# Reading a nanobody interface with an S-type pyocin family protein

The target was an S-type pyocin family protein from Caulobacteraceae, or possibly one domain of it: MLTASRRETVDDKIARLYQRNGADFGAGSAEDYLDKVTAFTAKPPRDAETVKRPNGDTLIYQASTNTFAVVARDGTPRTMFKPTTGADYWAEQKTAAPRFGQRRQSTPTAG

The starting binder was a 120-residue nanobody: QVQLQESGGGLVQPGGSLRLSCAASGFIFSIYPMYWVRQAPEKGLEWVSTILSKTGTTYYKDSVKGRFTVSRDNAKNTLYLQMNSLKPEDAAQYYCATHSFSGGRLVSYRGQGTQVTVSS

This is the structural model for those sequences.
């Protein structure tokens, strides 16, 4: 017999994320939401654009549904959501790679 | 605590078969998509196969499609990978995996792995 602790289980975390994000993807339950995230990243739609990051992550954007996702090198989904700024968000994500290996200075040079 | 324990690896000749198992505990197995990933010494981790929780839909890396079959038994909290027509390129440490959301992001859990060796 298998039981999960109620204190801080993976299932409780999924339920909270389902409540926050599930409606954006038409999910009727937490397990439906998980399947949608997993399906999208496992076999991205043919009309989705992808970009691979140096750390091995793949970024995925489907403009027709305004869906952004990230999947790790090992196939594990990292995130999926509908960006508020749509295609502009995707454009920003595509250009972030040119700054790989360079840290932004947080201290201004102005006195 | 999510716990995953892989078993069923071993030494086989090219063309042989193995069936891997993954015993799961510490979460409600039946609502989680499950994955197989593998790591060869000269390659990084790579995704192999996925099985969804609700629909049972399966996905495969192209190089294993038609040779590997992922399945699950929710009553036993067990994930399986049937590997047929094994090739030397399939030799790797195989891990089962699942994910959760933490801080608004999915994170993965993996077991210790089981070794598959293919040699003539």
């Amino acid at each position: 017999m298998l039981t999960a602790s109620r204190r801080e289980t993976v299932d409780d975390k999924i339920a909270r994320l389902y409540q926050r994000n599930g409606a954006d993807f038409g999910a009727g339950s937490a397990e439906d939401y998980l399947d949608k995230v997993t399906a999208f990243t496992a076999k991205p739609p043919r009309d989705a654009e992808t970009v691979k990051r140096p750390n091995g992550d793949t970024l995925i954007y489907q403009a027709s549904t305004n869906t952004f996702a990230v999947v790790a090198r090992d196939g594990t989904p990292r995130t999926m959501f509908k960006p508020t700024t749509g295609a502009d968000y995707w454009a920003e994500q595509k250009t972030a790679a040119p700054r790989f290996g360079q840290r932004r200075q947080s201290t201004p040079t102005a006195g | 605590q999510v716990q995953l324990q892989e078993s069923g690896g071993g030494l086989v000749q090219p063309g042989g078969s193995l069936r891997l198992s993954c015993a799961a505990s510490g979460f409600i197995f039946s609502i989680y998509p499950m994955y197989w990933v593998r790591q060869a010494p000269e390659k990084g981790l790579e995704w192999v196969s996925t099985i969804l929780s609700k629909t049972g839909t399966t996905y495969y890396k192209d190089s294993v499609k038609g040779r590997f079959t992922v399945s699950r038994d929710n009553a036993k909290n067990t994930l399986y990978l049937q590997m047929n027509s094994l090739k030397p390129e399939d030799a790797a440490q195989y891990y089962c995996a699942t994910h959760s959301f933490s801080g608004g992001r999915l994170v993965s859990y993996r077991g210790q792995g089981t070794q598959v060796t293919v040699s003539s």

The site spanned three target regions: a helical stretch from V10 to R20, another from E31 to A42, and a loop and strand from R73 to M80. Numbering is sequential along each chain, not by an antibody scheme. All structures and binding outcomes here came from prediction, and none was measured.

Each variant carried one or two swaps and was compared with the baseline, the best design up to that point.

## The central helix and the edge near target V10

The first swap, P33N, replaced a CDR1 proline that rested against target L34 and T38. Predicted binding weakened relative to the baseline, and the variant could not be placed reliably on the target. Asparagine probably lacked the compact nonpolar surface and backbone restraint of the ring.

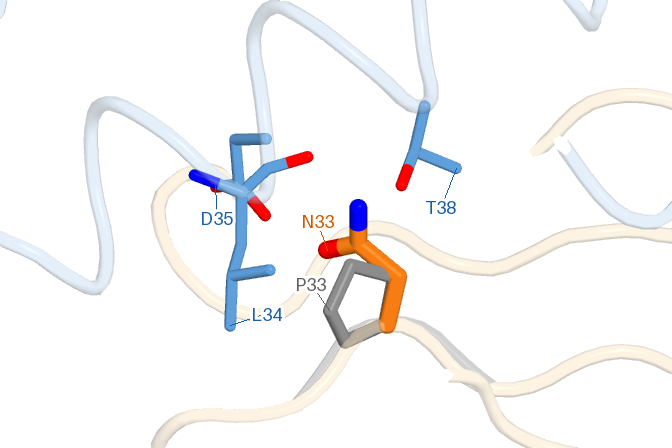
P33N on the baseline pose, with the old side chain gray, the new one orange, and target L34, D35 and T38 blue. In every panel, a dashed line is a polar contact in that particular model; the text goes by what most predictions agree on, which may be fewer bonds.

S53Y changed a CDR2 serine that hydrogen-bonded to target D35 through both backbone and side chain. The outcome was a predicted loss of binding. No dependable arrangement emerged, perhaps because tyrosine was too large to let the loop sit close to the helix.

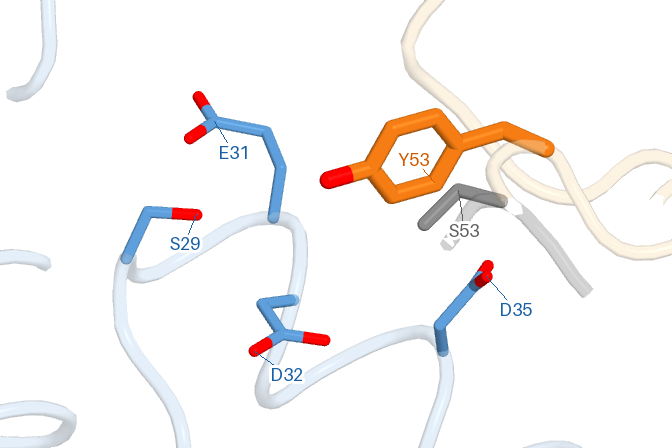
S53Y beside target S29, E31, D32 and D35.

Y59D removed a CDR2 ring that lay across target A39, A42 and K43. The modelled interface was plausibly less stable, and the binder's position became uncertain. A short, charged aspartate was likely a poor cover for two alanines, even with a lysine nearby.

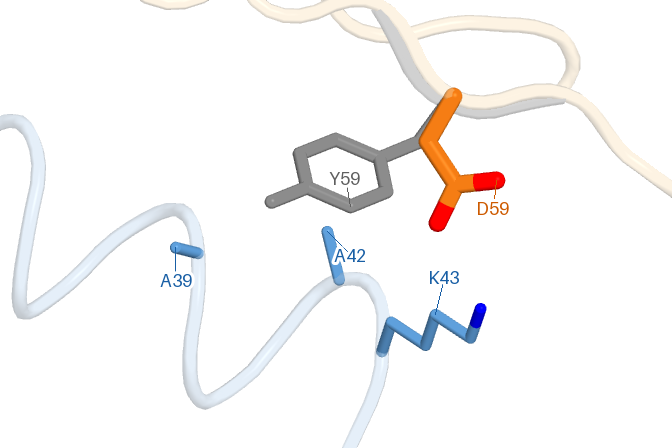
Y59D on the baseline pose, with target A39, A42 and K43.

Y109H altered a CDR3 tyrosine that only grazed target V10. The predicted verdict was neutral, and the swap was not kept. Histidine made no consistent contact, while binder I28 lost its backbone bond to target D11 and binder F101 left target Y33. The tyrosine apparently contributed little.

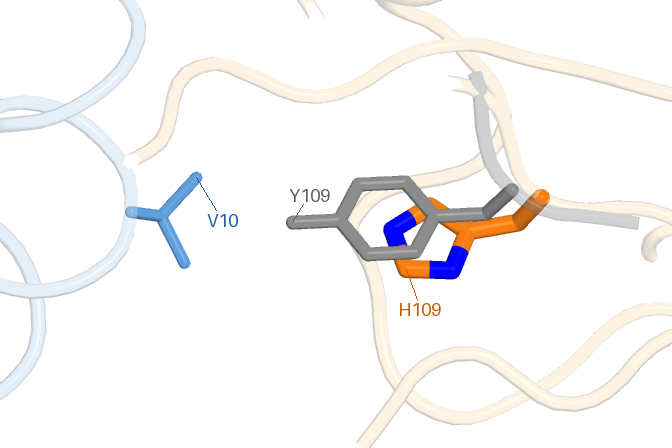
Y109H near target V10.

S53K put a positive charge in place of the serine bonded to target D35. Computed binding was weaker than the baseline's, with no trustworthy pose. Lysine complements an acidic patch in principle, but its length may have outweighed its charge. The starting design remained the baseline.

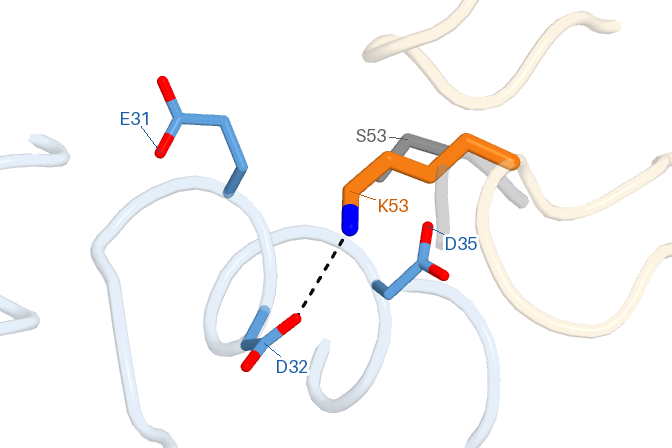
S53K with target E31, D32 and D35.

## The hydrophobic surface and the acidic patch

F101Y added a hydroxyl to a CDR3 ring nestled among target I14, L17, Y33 and L34. The outcome was a large predicted gain in binding, and this variant became the baseline. The ring now lay against target K13 and L17 and hydrogen-bonded to R20. Elsewhere, binder K54 gained a salt bridge to target D32, and binder L106 reached target L17. Tyrosine probably suited this spot by covering nonpolar surface while offering a polar tip to the arginine.

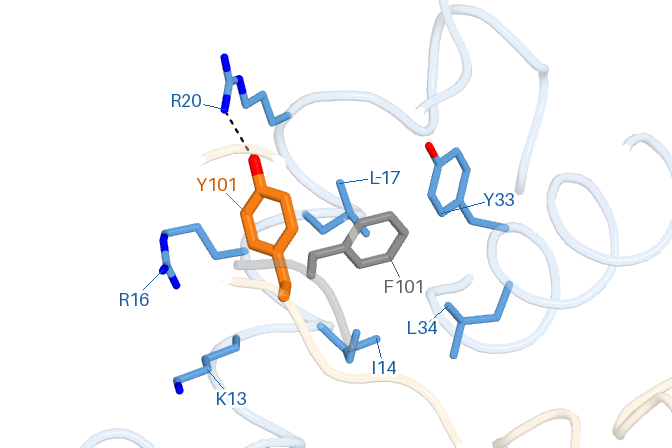
F101Y among target K13, I14, R16, L17, R20, Y33 and L34.

S53R replaced the CDR2 serine, which now touched target E31 as well as bonding to D35. The modelled interface was far less stable. Arginine formed a salt bridge with target D35, but the serine's hydrogen bonds disappeared and binder K54 lost its hold on target E31. One charge pair seemingly could not repay the disturbance to a closely fitted loop.

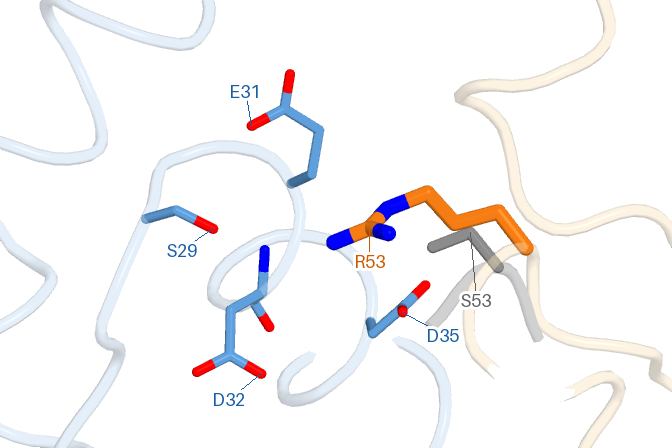
S53R beside target S29, E31, D32 and D35.

I28N and L106F came together. In CDR1, I28 touched target D11 and bonded to it through the backbone. In CDR3, L106 contacted target L17, V37, P77 and R78, pairing backbones with R78. The predicted verdict was favorable, and both swaps entered the baseline. N28 retained only the backbone bond, while F106 kept the leucine's contacts and added target T79. The larger ring may have filled this surface better, although neither swap was tested alone.

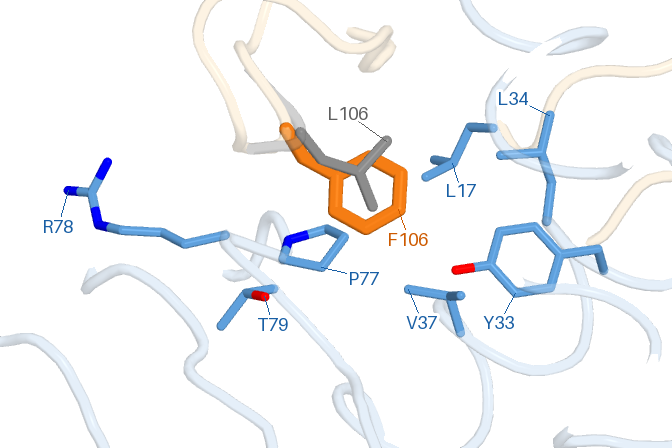
L106F among target L17, Y33, L34, V37, P77, R78 and T79.

## Contacts along the two helical stretches

F27W enlarged a CDR1 ring that leaned on target V10. Predicted binding was essentially unchanged, so F27 stayed. Tryptophan met the same valine and found no further partner, which may explain why its extra area brought no benefit.

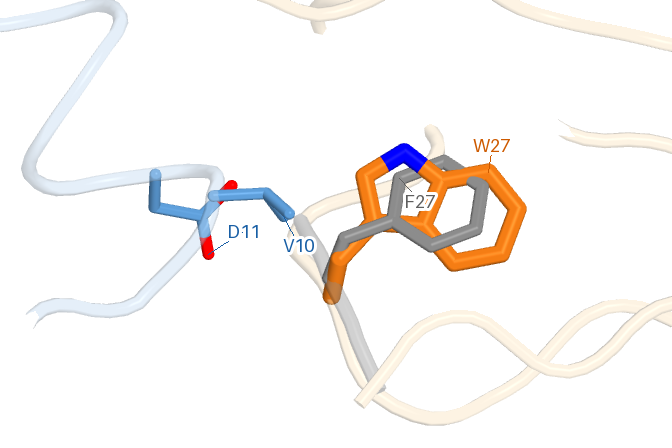
F27W near target V10 and D11.

I31L reshaped a CDR1 side chain lying against target E31. The outcome was no real change in predicted binding, and I31 was retained. Leucine made the same contact, though binder S53 lost a hydrogen bond to that glutamate. Either branching pattern seemed acceptable.

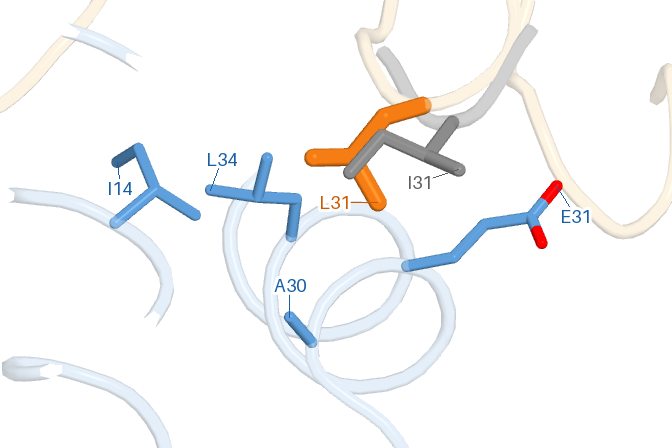
I31L with target I14, A30, E31 and L34.

The next variant combined S53K with Y101V. In the baseline, the serine bonded to target E31 and D35, and the tyrosine rested on target L17. The modelled interface was plausibly less stable, and the pair was dropped. K53 formed a salt bridge with target E31 and kept its backbone bond to D35, while V101 touched target K13, I14 and L17. Either the long lysine or the missing aromatic ring could have been responsible.

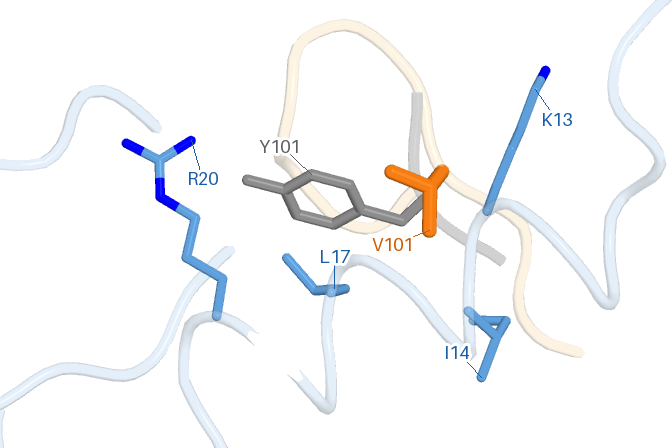
Y101V beside target K13, I14, L17 and R20.

P33A and Y109F changed the proline over target L34 and T38 and the tyrosine now against target V10. The computed verdict was unfavorable, and neither was kept. The binder adopted a different pose, with A33 brushing target D11, D12 and A15 and F109 lacking a consistent partner. The earlier single swaps made proline loss the likelier cause, without proving it.

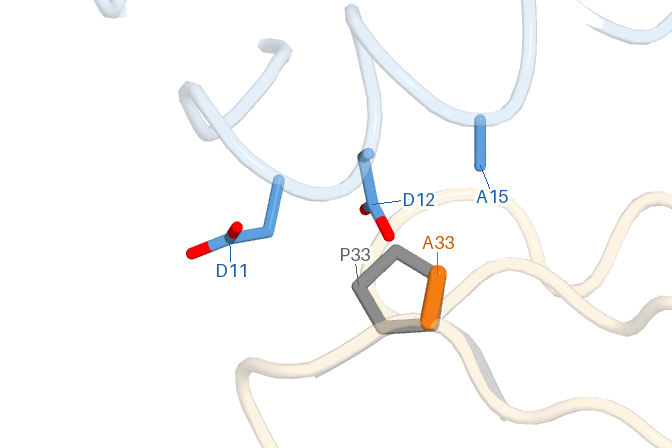
P33A with the two binders superimposed, near target D11, D12 and A15.

S30Y and Y32L both lay in CDR1. S30 skimmed target E31, whereas Y32 hydrogen-bonded to target V10 and D11 and contacted I14 and L34. Predicted binding weakened, so the baseline stood. Y30 remained peripheral, and L32 kept only the contact with target I14. Losing the tyrosine's hydrogen bonds was a plausible cause, though the paired swaps left this unresolved.

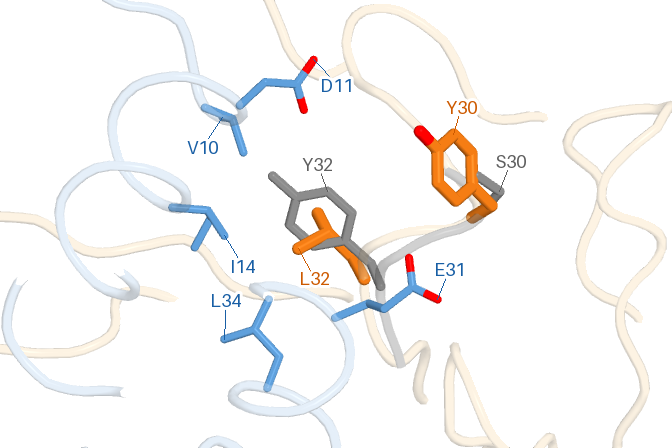
Y32L and S30Y with target V10, D11, I14, E31 and L34.

P33K placed a long, charged side chain where proline met target L34 and T38. The outcome was a large predicted loss of binding, and proline stayed. No reliable complex emerged. Like the other changes at this position, it suggested a need for a compact, rigid residue against the helix.

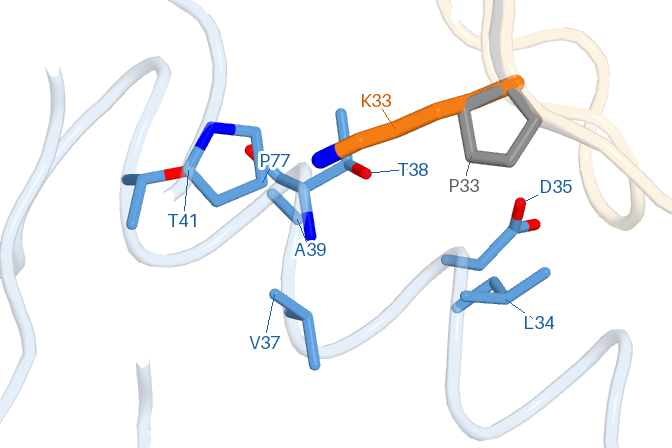
P33K on the baseline pose, with target L34, D35, V37, T38, A39, T41 and P77.

## Around the target loop and the rim of the site

F27R and Y35R replaced two CDR1 rings, the first touching target V10 and the second contacting target T38 and T76. The modelled interface was plausibly as stable as before, and the pair was not adopted. R27 had no lasting contact, while R35 formed a salt bridge with target D74 and hydrogen bonds to that loop. Gains and losses may have cancelled, or both positions may have mattered little.

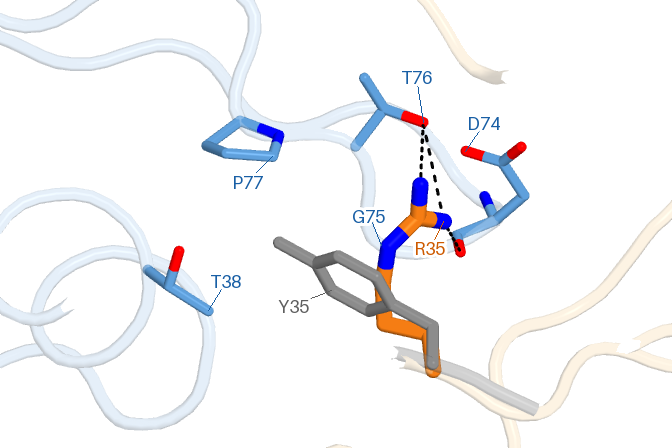
Y35R beside target T38, D74, G75, T76 and P77.

H99F exchanged a CDR3 histidine that sat against target P77. The predicted verdict was favorable, and the variant became the baseline. Phenylalanine kept that contact and added target L34 and V37, although binder Y35 lost touch with target T38. A nonpolar ring probably matched the hydrophobic surface between helix and loop better than the more polar histidine.

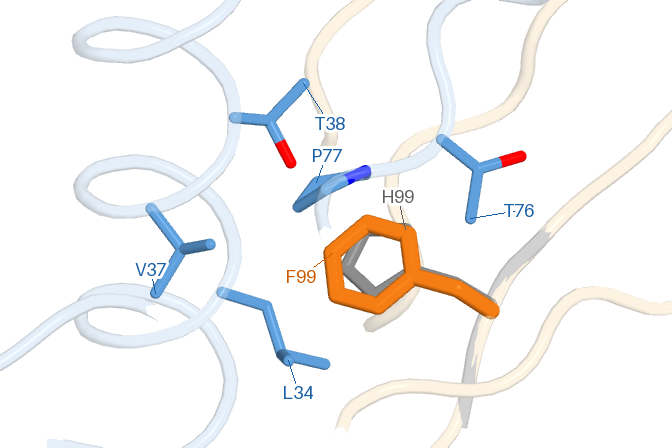
H99F among target L34, V37, T38, T76 and P77.

Y35S shortened the tyrosine that now lay along target G75 and T76 and hydrogen-bonded to the latter. The outcome was no real change in computed binding, and Y35 stayed. Serine made no regular contact, and binder F99 lost its contact with target V37. The tyrosine's interactions were apparently dispensable, a reminder that a visible hydrogen bond need not add much.

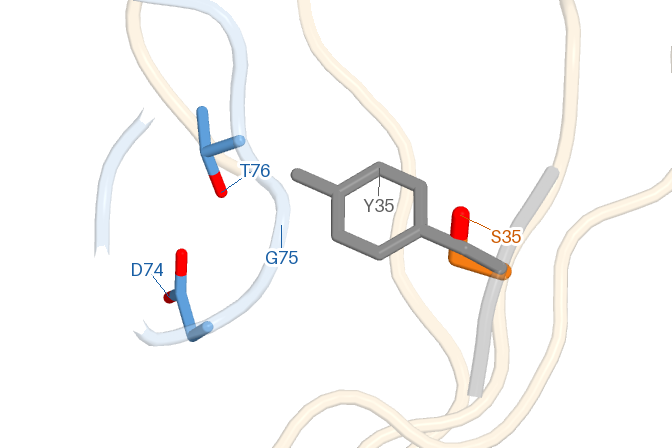
Y35S near target D74, G75 and T76.

Y109M put a flexible side chain in place of the ring against target V10. The predicted interface was plausibly as stable as before, so the baseline held. Methionine also touched the valine, while binder Y32 traded its bonds to the target backbone for nonpolar contact with V10. Position 109 did not seem to require a ring.

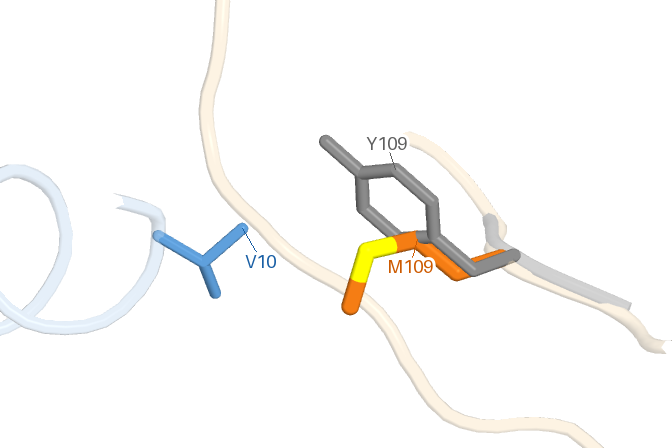
Y109M beside target V10.

R105G removed a CDR3 arginine that stood close to the like charge of target R78. The predicted verdict was neutral, and R105 remained. Glycine made only glancing contact with that residue. The contacts did not explain why removing the apparent repulsion brought no gain.

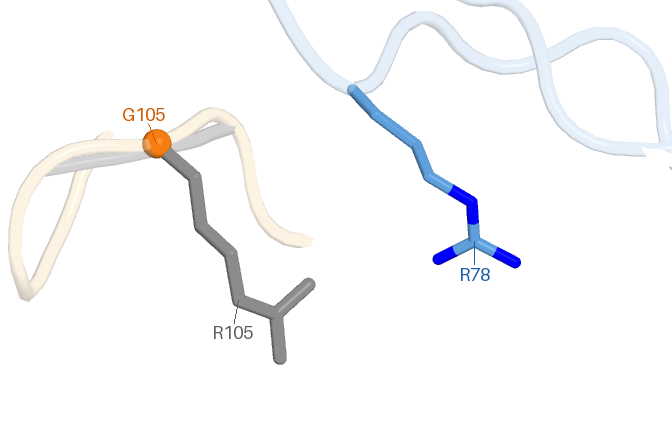
R105G next to target R78.

## The whole interface

The best design overall carried I28N, H99F, F101Y and L106F: QVQLQESGGGLVQPGGSLRLSCAASGFNFSIYPMYWVRQAPEKGLEWVSTILSKTGTTYYKDSVKGRFTVSRDNAKNTLYLQMNSLKPEDAAQYYCATFSYSGGRFVSYRGQGTQVTVSS

Its predicted binding ranked far above that of the start, and its interface was modelled with confidence.

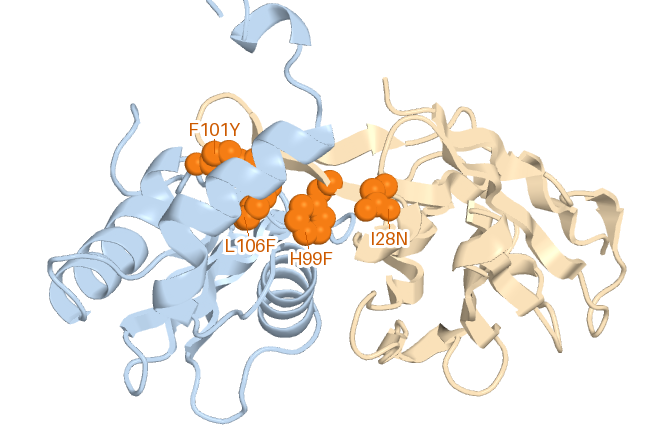
The final complex, with the target pale blue, the binder pale orange, and side chains that differ from the start as orange spheres.

The predictions favored aromatic CDR3 side chains over the hydrophobic surface formed by target L17, L34, V37 and P77. The clearest evidence supported tyrosine at binder position 101, within reach of target R20, and phenylalanine at 99. Phenylalanine at 106, with its backbone paired to target R78, was supported only in combination with binder N28.

Along the helices, the predictions favored keeping four binder residues: rigid P33 against target L34 and T38, small polar S53 at the acidic patch, aromatic Y59 over target A39 and A42, and probably Y32 with its hydrogen bonds near target D11. Binder positions 27, 31, 35, 105 and 109 each tolerated a change without predicted benefit.

The changes to avoid, by these predictions, were replacing the proline at 33, putting aspartate at 59, and placing a long or bulky residue at 53, even one whose charge complemented the target.